# Interface edits in a nanobody against a Rudiviridae Holliday junction resolvase

The target was the Holliday junction resolvase from Rudiviridae.

Target sequence: MKNFRASGKYYEYKALDFLKQNGFFALRIPVSGTGKQPLPDIIAVRENTIYPIEVKSTSKNRIVIDDFQINKLFEFCKILSFCNCKPAILVFFKKYKNVILQEVYRNERTEIYFKK

Starting nanobody, numbered sequentially: QVQLVESGGGLVQAGGSLRLSCAASGFSVSTNVMAWYRQAPGKEREWVAAIEGRSGSTRYADSVKGRFTISRDNAKNTVYLQMNSLKPEDTAVYYCNVLKDNKGRTAQQYWGQGTQVTVSA

Modelled complex:
């Protein structure tokens, strides 16, 4: 059996499916990590709110998101200034076969921790 | 404490029907996204159907549309999956799932232990 966990695109597509299955309308932004523009991995919409989302995966039970990554999502929200825009991080906890979707705050170190 | 307990699996002939139940505790099915997933041997777990808590809107994977119906009974805090016109390829362990908001604006999945469905040719 081949191991796909090393591919960043794999988890971005899994995230897209997860979001759609949970009532979001979602689109993946190709090449978001290759330029200098503040592009999220995914744009998702539910209940009049737009969520620019970064996708992460880890084999640990926690992950720290530095404020630079969070600020990137808020910079993206500036083009949506007339909209309710809520940056979020979607983390796949591979060891636990589970995910967390967490809204984040500007200029803040965010720790996302899976509790069983 | 979040707990999900599936029941209703079994052996059935192709073309037959089964109804799965998922009894939930520690949260309300009426305010959370509830879903069924399934996992066949050697395959990854796949999404089957979901019901939104607030609106009650349902969604289905293409492979089960027209054959499966997800529903709930809010008074019993239970979600159902009615499976009709069953095919051998529907053979899998079926899992109940909730995407539940935990304080601090996080949402995470919780899983039941699963119930086996076997569809004979």
């Amino acid at each position: 059996m081949k191991n796909f966990r090393a591919s960043g695109k794999y988890y971005e597509y899994k995230a897209l499916d997860f979001l759609k299955q949970n009532g979001f309308f979602a689109l993946r932004i190709p090449v978001s990590g290759t330029g200098k523009q503040p592009l999220p991995d995914i744009i998702a919409v539910r209940e009049n709110t737009i969520y620019p989302i970064e996708v992460k995966s880890t084999s640990k039970n926690r992950i720290v998101i530095d404020d630079f990554q969070i600020n990137k999502l808020f910079e993206f929200c500036k083009i949506l200034s007339f909209c309710n825009c809520k940056p979020a991080i979607l983390v796949f906890f591979k060891k636990y076969k589970n995910v967390i979707l967490q809204e984040v705050y500007r200029n803040e170190r965010t720790e996302i921790y899976f509790k069983k | 404490q979040v707990q999900l307990v599936e029941s209703g699996g079994g052996l059935v002939q192709a073309g037959g029907s089964l109804r799965l139940s998922c009894a939930a505790s520690g949260f309300s099915v009426s305010t959370n996204v509830m879903a069924w997933y399934r996992q066949a041997p050697g395959k990854e777990r796949e999404w089957v159907a979901a019901i939104e808590g607030r609106s009650g809107s349902t969604r289905y994977a293409d492979s089960v549309k027209g054959r499966f119906t997800i529903s709930r009974d809010n008074a019993k805090n239970t979600v159902y999956l009615q499976m009709n016109s069953l095919k051998p390829e529907d053979t899998a362990v079926y899992y109940c799932n909730v995407l539940k908001d935990n304080k601090g604006r996080t949402a995470q999945q919780y899983w039941g232990q699963g119930t086996q469905v076997t569809v004979s040719a």

All structures and outcomes were computational predictions, evaluated at the binding interface, and none was measured.

## Glutamine 109 to isoleucine

Gln109, in the binder's CDR3 loop, lay against target Phe18 and Val99 and made a backbone hydrogen bond to Asn98. With isoleucine, the target was predicted to be held far more weakly. No reliable complex emerged, suggesting that this site needed glutamine's polar tip or unbranched stem. The starting design remained the template.

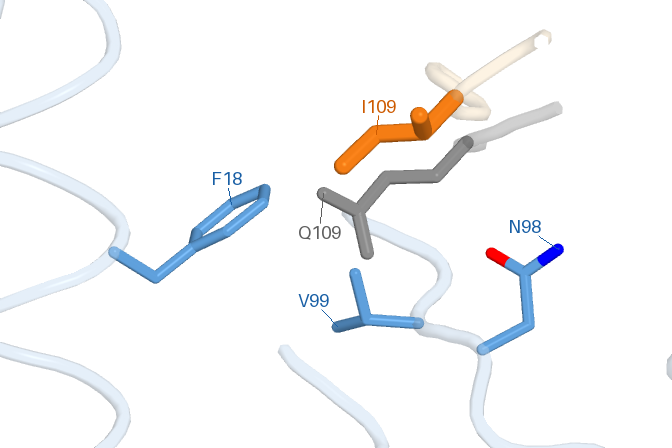
Glutamine 109 to isoleucine beside target Phe18, Asn98 and Val99, with the old side chain gray, the new one orange and target residues blue. In every panel, a dashed line is a polar contact in that particular model; only those that persist from model to model count as bonds in the text.

## Valine 33 to arginine

Val33, in CDR1, rested on target Asn22. The arginine mutant's predicted engagement faded sharply, and the edit was dropped. Its placement was uncertain, possibly because a long, charged side chain could not fit where compact valine had.

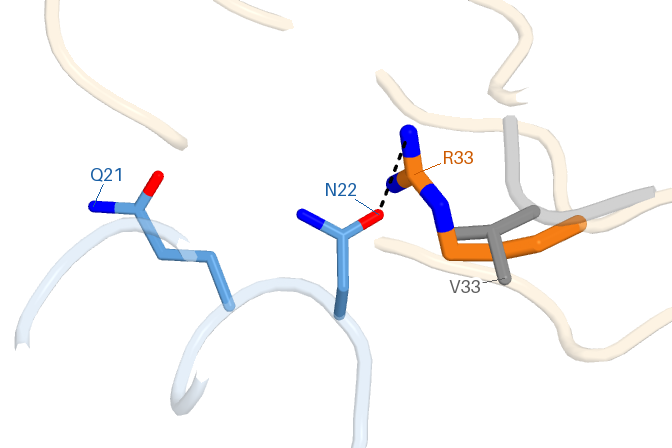
Valine 33 to arginine near target Gln21 and Asn22.

## Arginine 105 to phenylalanine

Arg105, in CDR3, paired backbones with target Glu103 and leaned on Glu103 and Tyr105. Phenylalanine was about neutral for predicted binding and was not adopted. It preserved these contacts, probably because backbone pairing does not require a particular side chain.

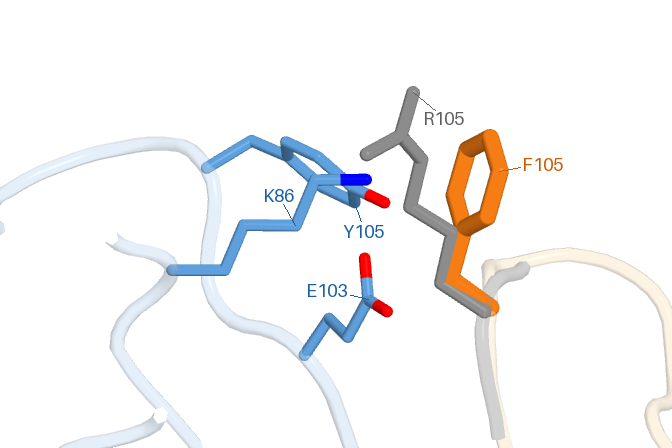
Arginine 105 to phenylalanine near target Lys86, Glu103 and Tyr105.

## Arginine 59 to asparagine

Arg59, in CDR2, only grazed target Lys20 through Gly23. Asparagine made a better predicted binder, which became the template. Asn59 had no persistent contact, but binder Gly104 and Arg105 gained backbone hydrogen bonds to target Gln102, and Gln108 reached target Ile100. Removing a positive charge near Lys20 may have let the binder settle.

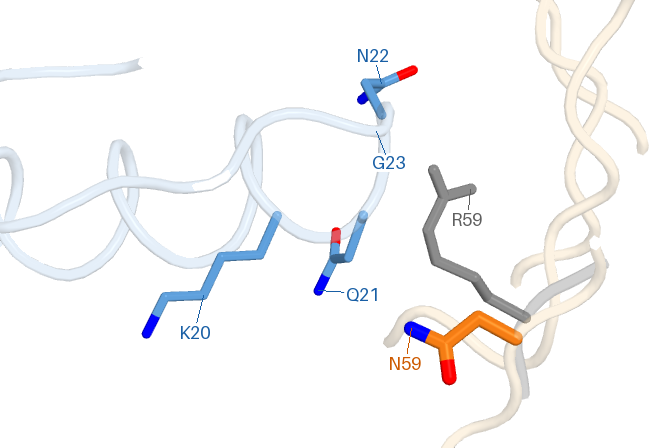
Arginine 59 to asparagine near target Lys20, Gln21, Asn22 and Gly23.

## Arginine 105 to methionine

In the new template, Arg105 also formed a salt bridge with target Glu103. Methionine was expected to hold the target much more weakly and was rejected. Backbone pairing and packing survived, but the salt bridge and the gains at target Gln102 and Ile100 disappeared. Since phenylalanine had been tolerated earlier, lost charge was probably not the whole explanation.

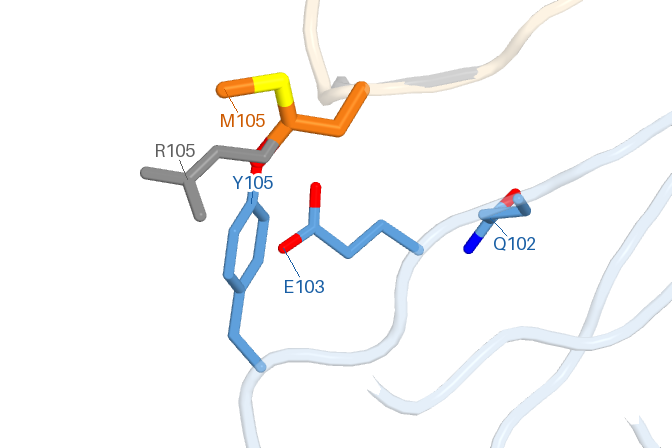
Arginine 105 to methionine near target Gln102, Glu103 and Tyr105.

## Lysine 100 to alanine, threonine 106 to leucine, alanine 107 to glycine

In CDR3, Lys100 had no lasting contact, Thr106 touched target Ile100 and hydrogen-bonded to Gln102, and Ala107 paired backbones with Leu101. Modelled engagement fell steeply, so the template stood. Leu106 met target Tyr51 and Leu101 instead, while binder residues 104 and 105 lost their backbone bonds. The loop had apparently shifted, though no single edit could be blamed.

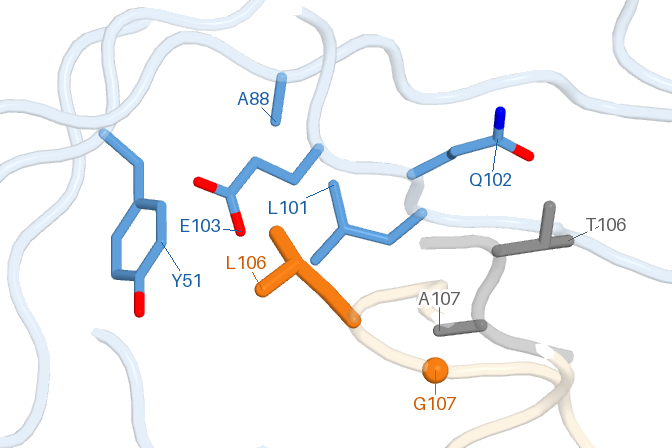
Threonine 106 to leucine and alanine 107 to glycine near target Tyr51, Leu101, Gln102 and Glu103, with the old binder superposed on the new pose.

## Leucine 99 to isoleucine, arginine 105 to tyrosine, alanine 107 to glutamine

Leu99, in CDR3, sat against target Phe18 and Asn22, while Arg105 and Ala107 bonded to the target strand at Glu103 and Leu101. The combination was a major predicted setback and was discarded. Without a dependable structure, the cause remained unresolved.

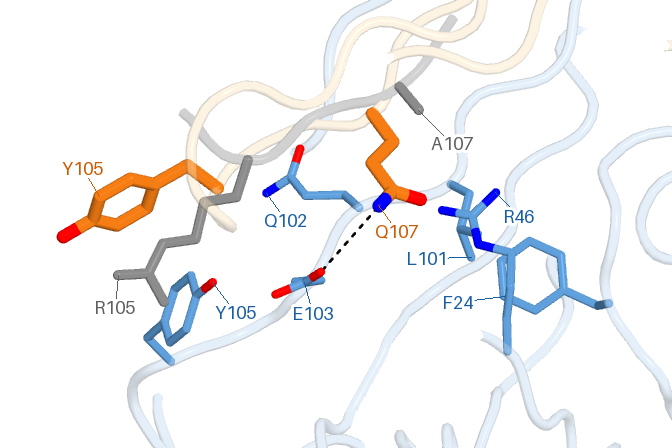
Arginine 105 to tyrosine and alanine 107 to glutamine near target Leu101, Gln102, Glu103 and Tyr105.

## Leucine 99 to arginine, threonine 106 to alanine, alanine 107 to valine

These edits replaced the residues contacting target Phe18, Ile100 and Leu101, respectively. The mutant was a far poorer predicted binder and was not kept. It could not be placed reliably; burying a charge against Phe18 was one possible cause.

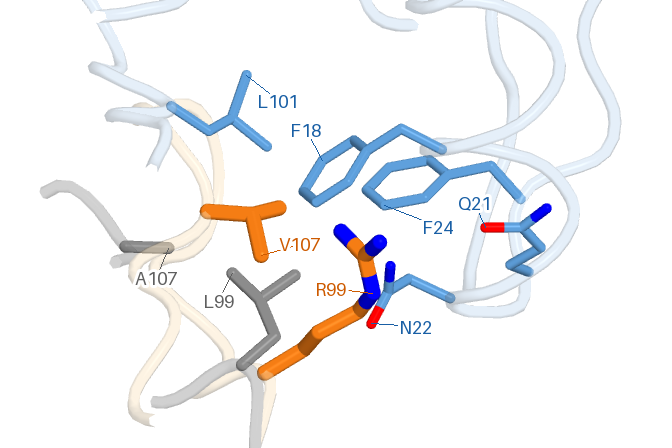
Leucine 99 to arginine and alanine 107 to valine near target Phe18, Asn22 and Leu101, with the mutant superposed on the earlier pose.

## Glycine 104 to arginine, arginine 105 to leucine, threonine 106 to proline

All three original residues hydrogen-bonded to target Gln102, and Arg105 also held Glu103. The mutant was predicted to grip far more weakly and was rejected. No credible pose was found. Losing flexible glycine while adding rigid proline may have distorted the loop.

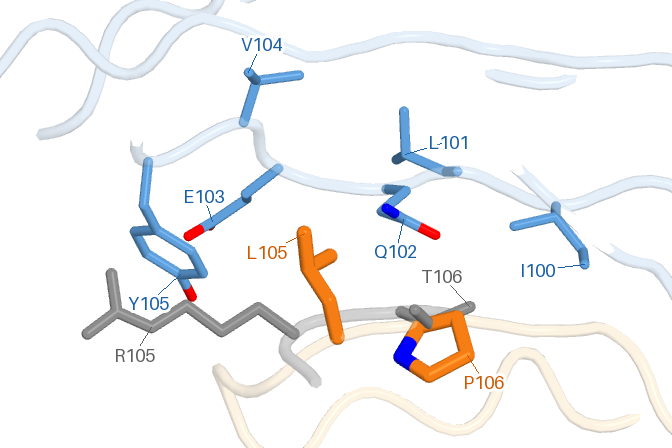
Arginine 105 to leucine and threonine 106 to proline beside target Ile100 through Tyr105.

## Glycine 104 to methionine

Gly104 contributed a backbone hydrogen bond to target Gln102. With methionine, predicted engagement faded, and glycine was retained. The bond persisted, but binder Gln108 lost contact with target Phe114, perhaps because a side chain at 104 restricted the loop's shape.

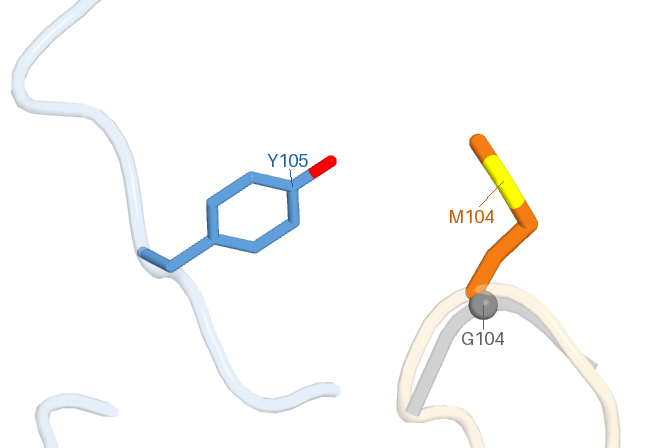
Glycine 104 to methionine near target Tyr105.

## Alanine 107 to lysine

Ala107 engaged target Leu101 through its backbone. Lysine improved predicted binding and entered the template. It kept the pairing and added packing against Leu101. Its long hydrocarbon stem probably outweighed the cost of like charges nearby, with Lys107 close to target Arg46 and binder Arg105 now close to target Lys86.

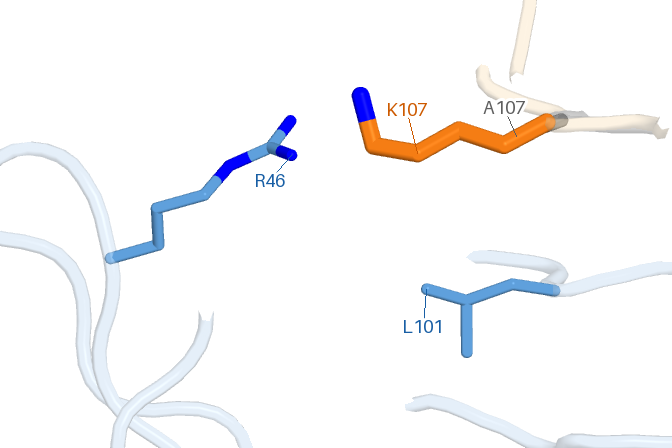
Alanine 107 to lysine near target Arg46 and Leu101.

## Arginine 105 to proline

Arg105 still held target Glu103 by backbone pairing and a salt bridge. Proline gave a much poorer predicted binder and was dropped. A backbone bond to Glu103 remained, but the salt bridge vanished and neighboring residues lost contacts with target Gln102 and Ile100. The ring probably constrained the loop unfavorably.

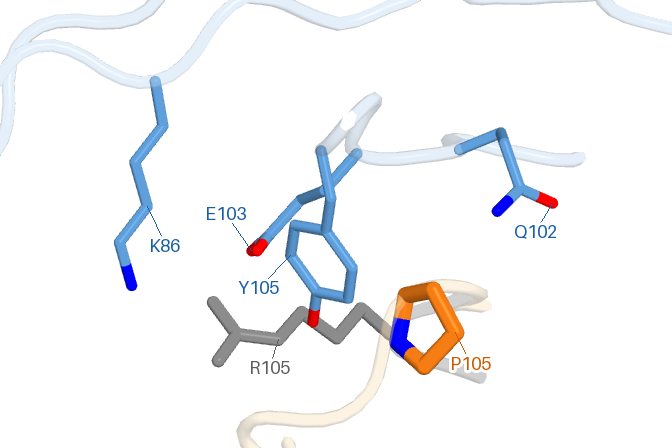
Arginine 105 to proline near target Lys86, Gln102, Glu103 and Tyr105.

## Leucine 99 to asparagine

Leu99 covered target Phe18 and Asn22. With asparagine, the computed hold on the target weakened greatly, so leucine stayed. No trustworthy complex formed. A polar amide of similar size was presumably a poor partner for the aromatic ring.

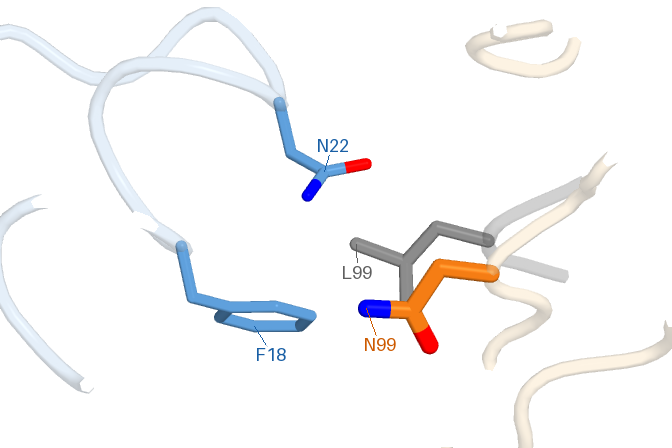
Leucine 99 to asparagine near target Phe18 and Asn22, with the mutant superposed on the earlier pose.

## Asparagine 59 to serine, arginine 105 to methionine, lysine 107 to tryptophan

Asn59 brushed target Lys20, Arg105 held Glu103, and Lys107 lay on Leu101. Predicted engagement dropped sharply, leaving the template unchanged. Trp107 reached target Phe24 and Tyr51, but the salt bridge and Gly104's bond to target Gln102 were lost. Methionine 105 had been costly alone, so tryptophan's own effect was unclear.

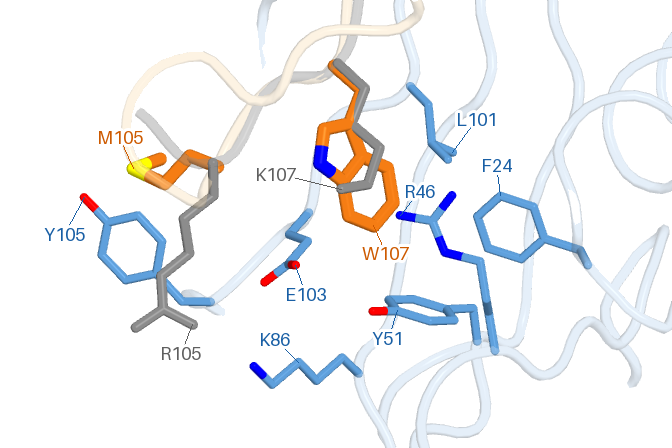
Lysine 107 to tryptophan and arginine 105 to methionine near target Phe24, Tyr51, Leu101, Glu103 and Tyr105.

## Glutamate 52 to glutamine, leucine 99 to tyrosine, arginine 105 to histidine

Glu52, in CDR2, touched target Gly23, while Leu99 met Phe18 and Arg105 met Glu103. Together, the edits were a large setback for modelled binding and were discarded. The pose was too uncertain for contacts to explain the loss.

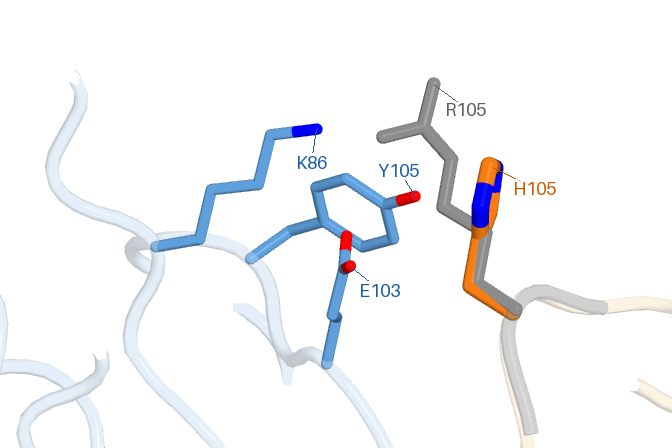
Arginine 105 to histidine near target Lys86, Glu103 and Tyr105.

## Leucine 99 to phenylalanine

Leu99 again supplied the packing against target Phe18 and Asn22. Phenylalanine made a better predicted binder and was carried forward. It kept both partners, and its broader ring probably covered Phe18 more fully. Binder Arg105 also left the vicinity of target Lys86, although Thr106 loosened from target Ile100.

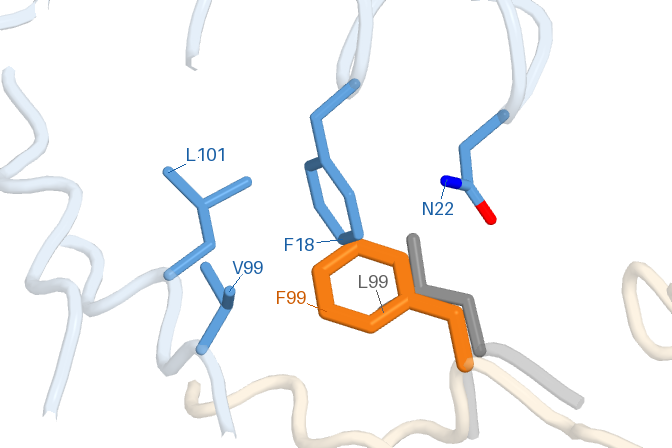
Leucine 99 to phenylalanine near target Phe18, Asn22, Val99 and Leu101.

## Glutamate 52 to glutamine, arginine 105 to glycine, threonine 106 to isoleucine

Glu52 contacted target Gly23, Arg105 lay on Glu103 and Tyr105, and Thr106 now only skimmed Ile100 through Gln102. The mutant was predicted to hold the target more tightly and became the template. Gln52 made little contact, Gly105 kept just the backbone pairing with Glu103, and Ile106 packed against Gln102. Framework Trp111 gained a hydrogen bond to the backbone of target Lys97, while Gly104 lost its bond. The loop may have seated better, but no edit could be credited individually.

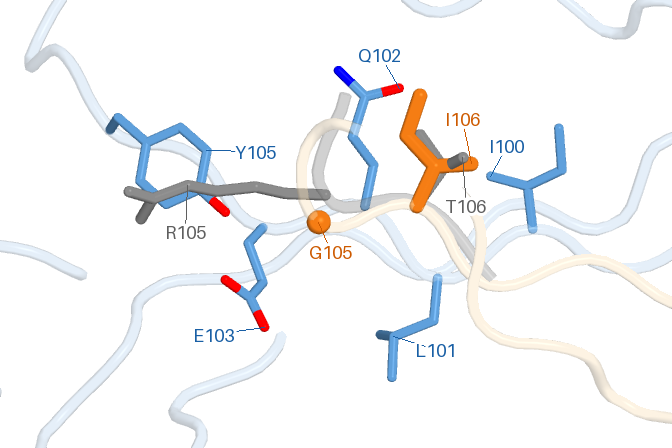
Arginine 105 to glycine and threonine 106 to isoleucine near target Ile100, Leu101, Gln102, Glu103 and Tyr105.

## Glycine 105 to leucine

Gly105 met target Glu103 only through its backbone. With leucine, predicted engagement faded markedly, and glycine was kept. Leucine restored packing on Glu103 and Tyr105, yet binder Gln108 lost target Ile100. Added local contact seemingly came at the expense of the loop's wider fit.

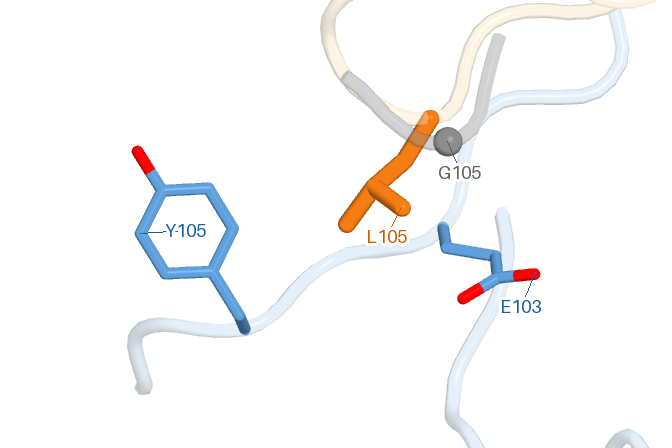
Glycine 105 to leucine near target Glu103 and Tyr105.

## Final design and target preferences

The best design carried Gln52, Asn59, Phe99, Gly105, Ile106 and Lys107. Its interface was modelled with confidence, and its predicted binding far exceeded that of the starting nanobody.

Final sequence: QVQLVESGGGLVQAGGSLRLSCAASGFSVSTNVMAWYRQAPGKEREWVAAIQGRSGSTNYADSVKGRFTISRDNAKNTVYLQMNSLKPEDTAVYYCNVFKDNKGGIKQQYWGQGTQVTVSA

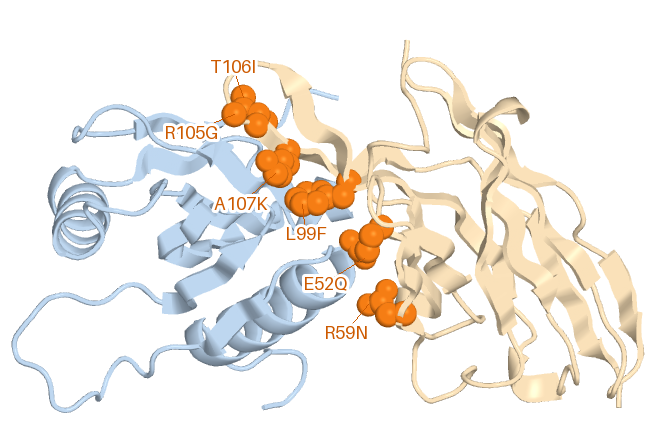
The final complex, with the target pale blue, the binder pale orange and side chains differing from the start as orange spheres.

The predictions favored a CDR3 running along the target's strand, with binder positions 105 and 107 paired to the backbones of Glu103 and Leu101. Glycine suited 104, and a long lysine suited 107. Position 105 depended on context, with glycine sufficient alongside Ile106 and Gln52.

Against target Phe18 and Asn22, the models favored a hydrophobic residue at binder position 99, preferably phenylalanine, with Gln109 and compact Val33 retained and asparagine replacing arginine at 59. Binder Gln108 packed on target Ile100 and Phe114, and framework Glu44, Trp47 and Trp111 contacted target Arg5, Gln21 and Lys97, respectively, although these four were never varied.

The predictions argued against arginine at 33, asparagine at 99, methionine at 104, isoleucine at 109, and methionine, leucine or proline at 105. New local contacts were generally a poor trade when the rest of CDR3 lost its seating.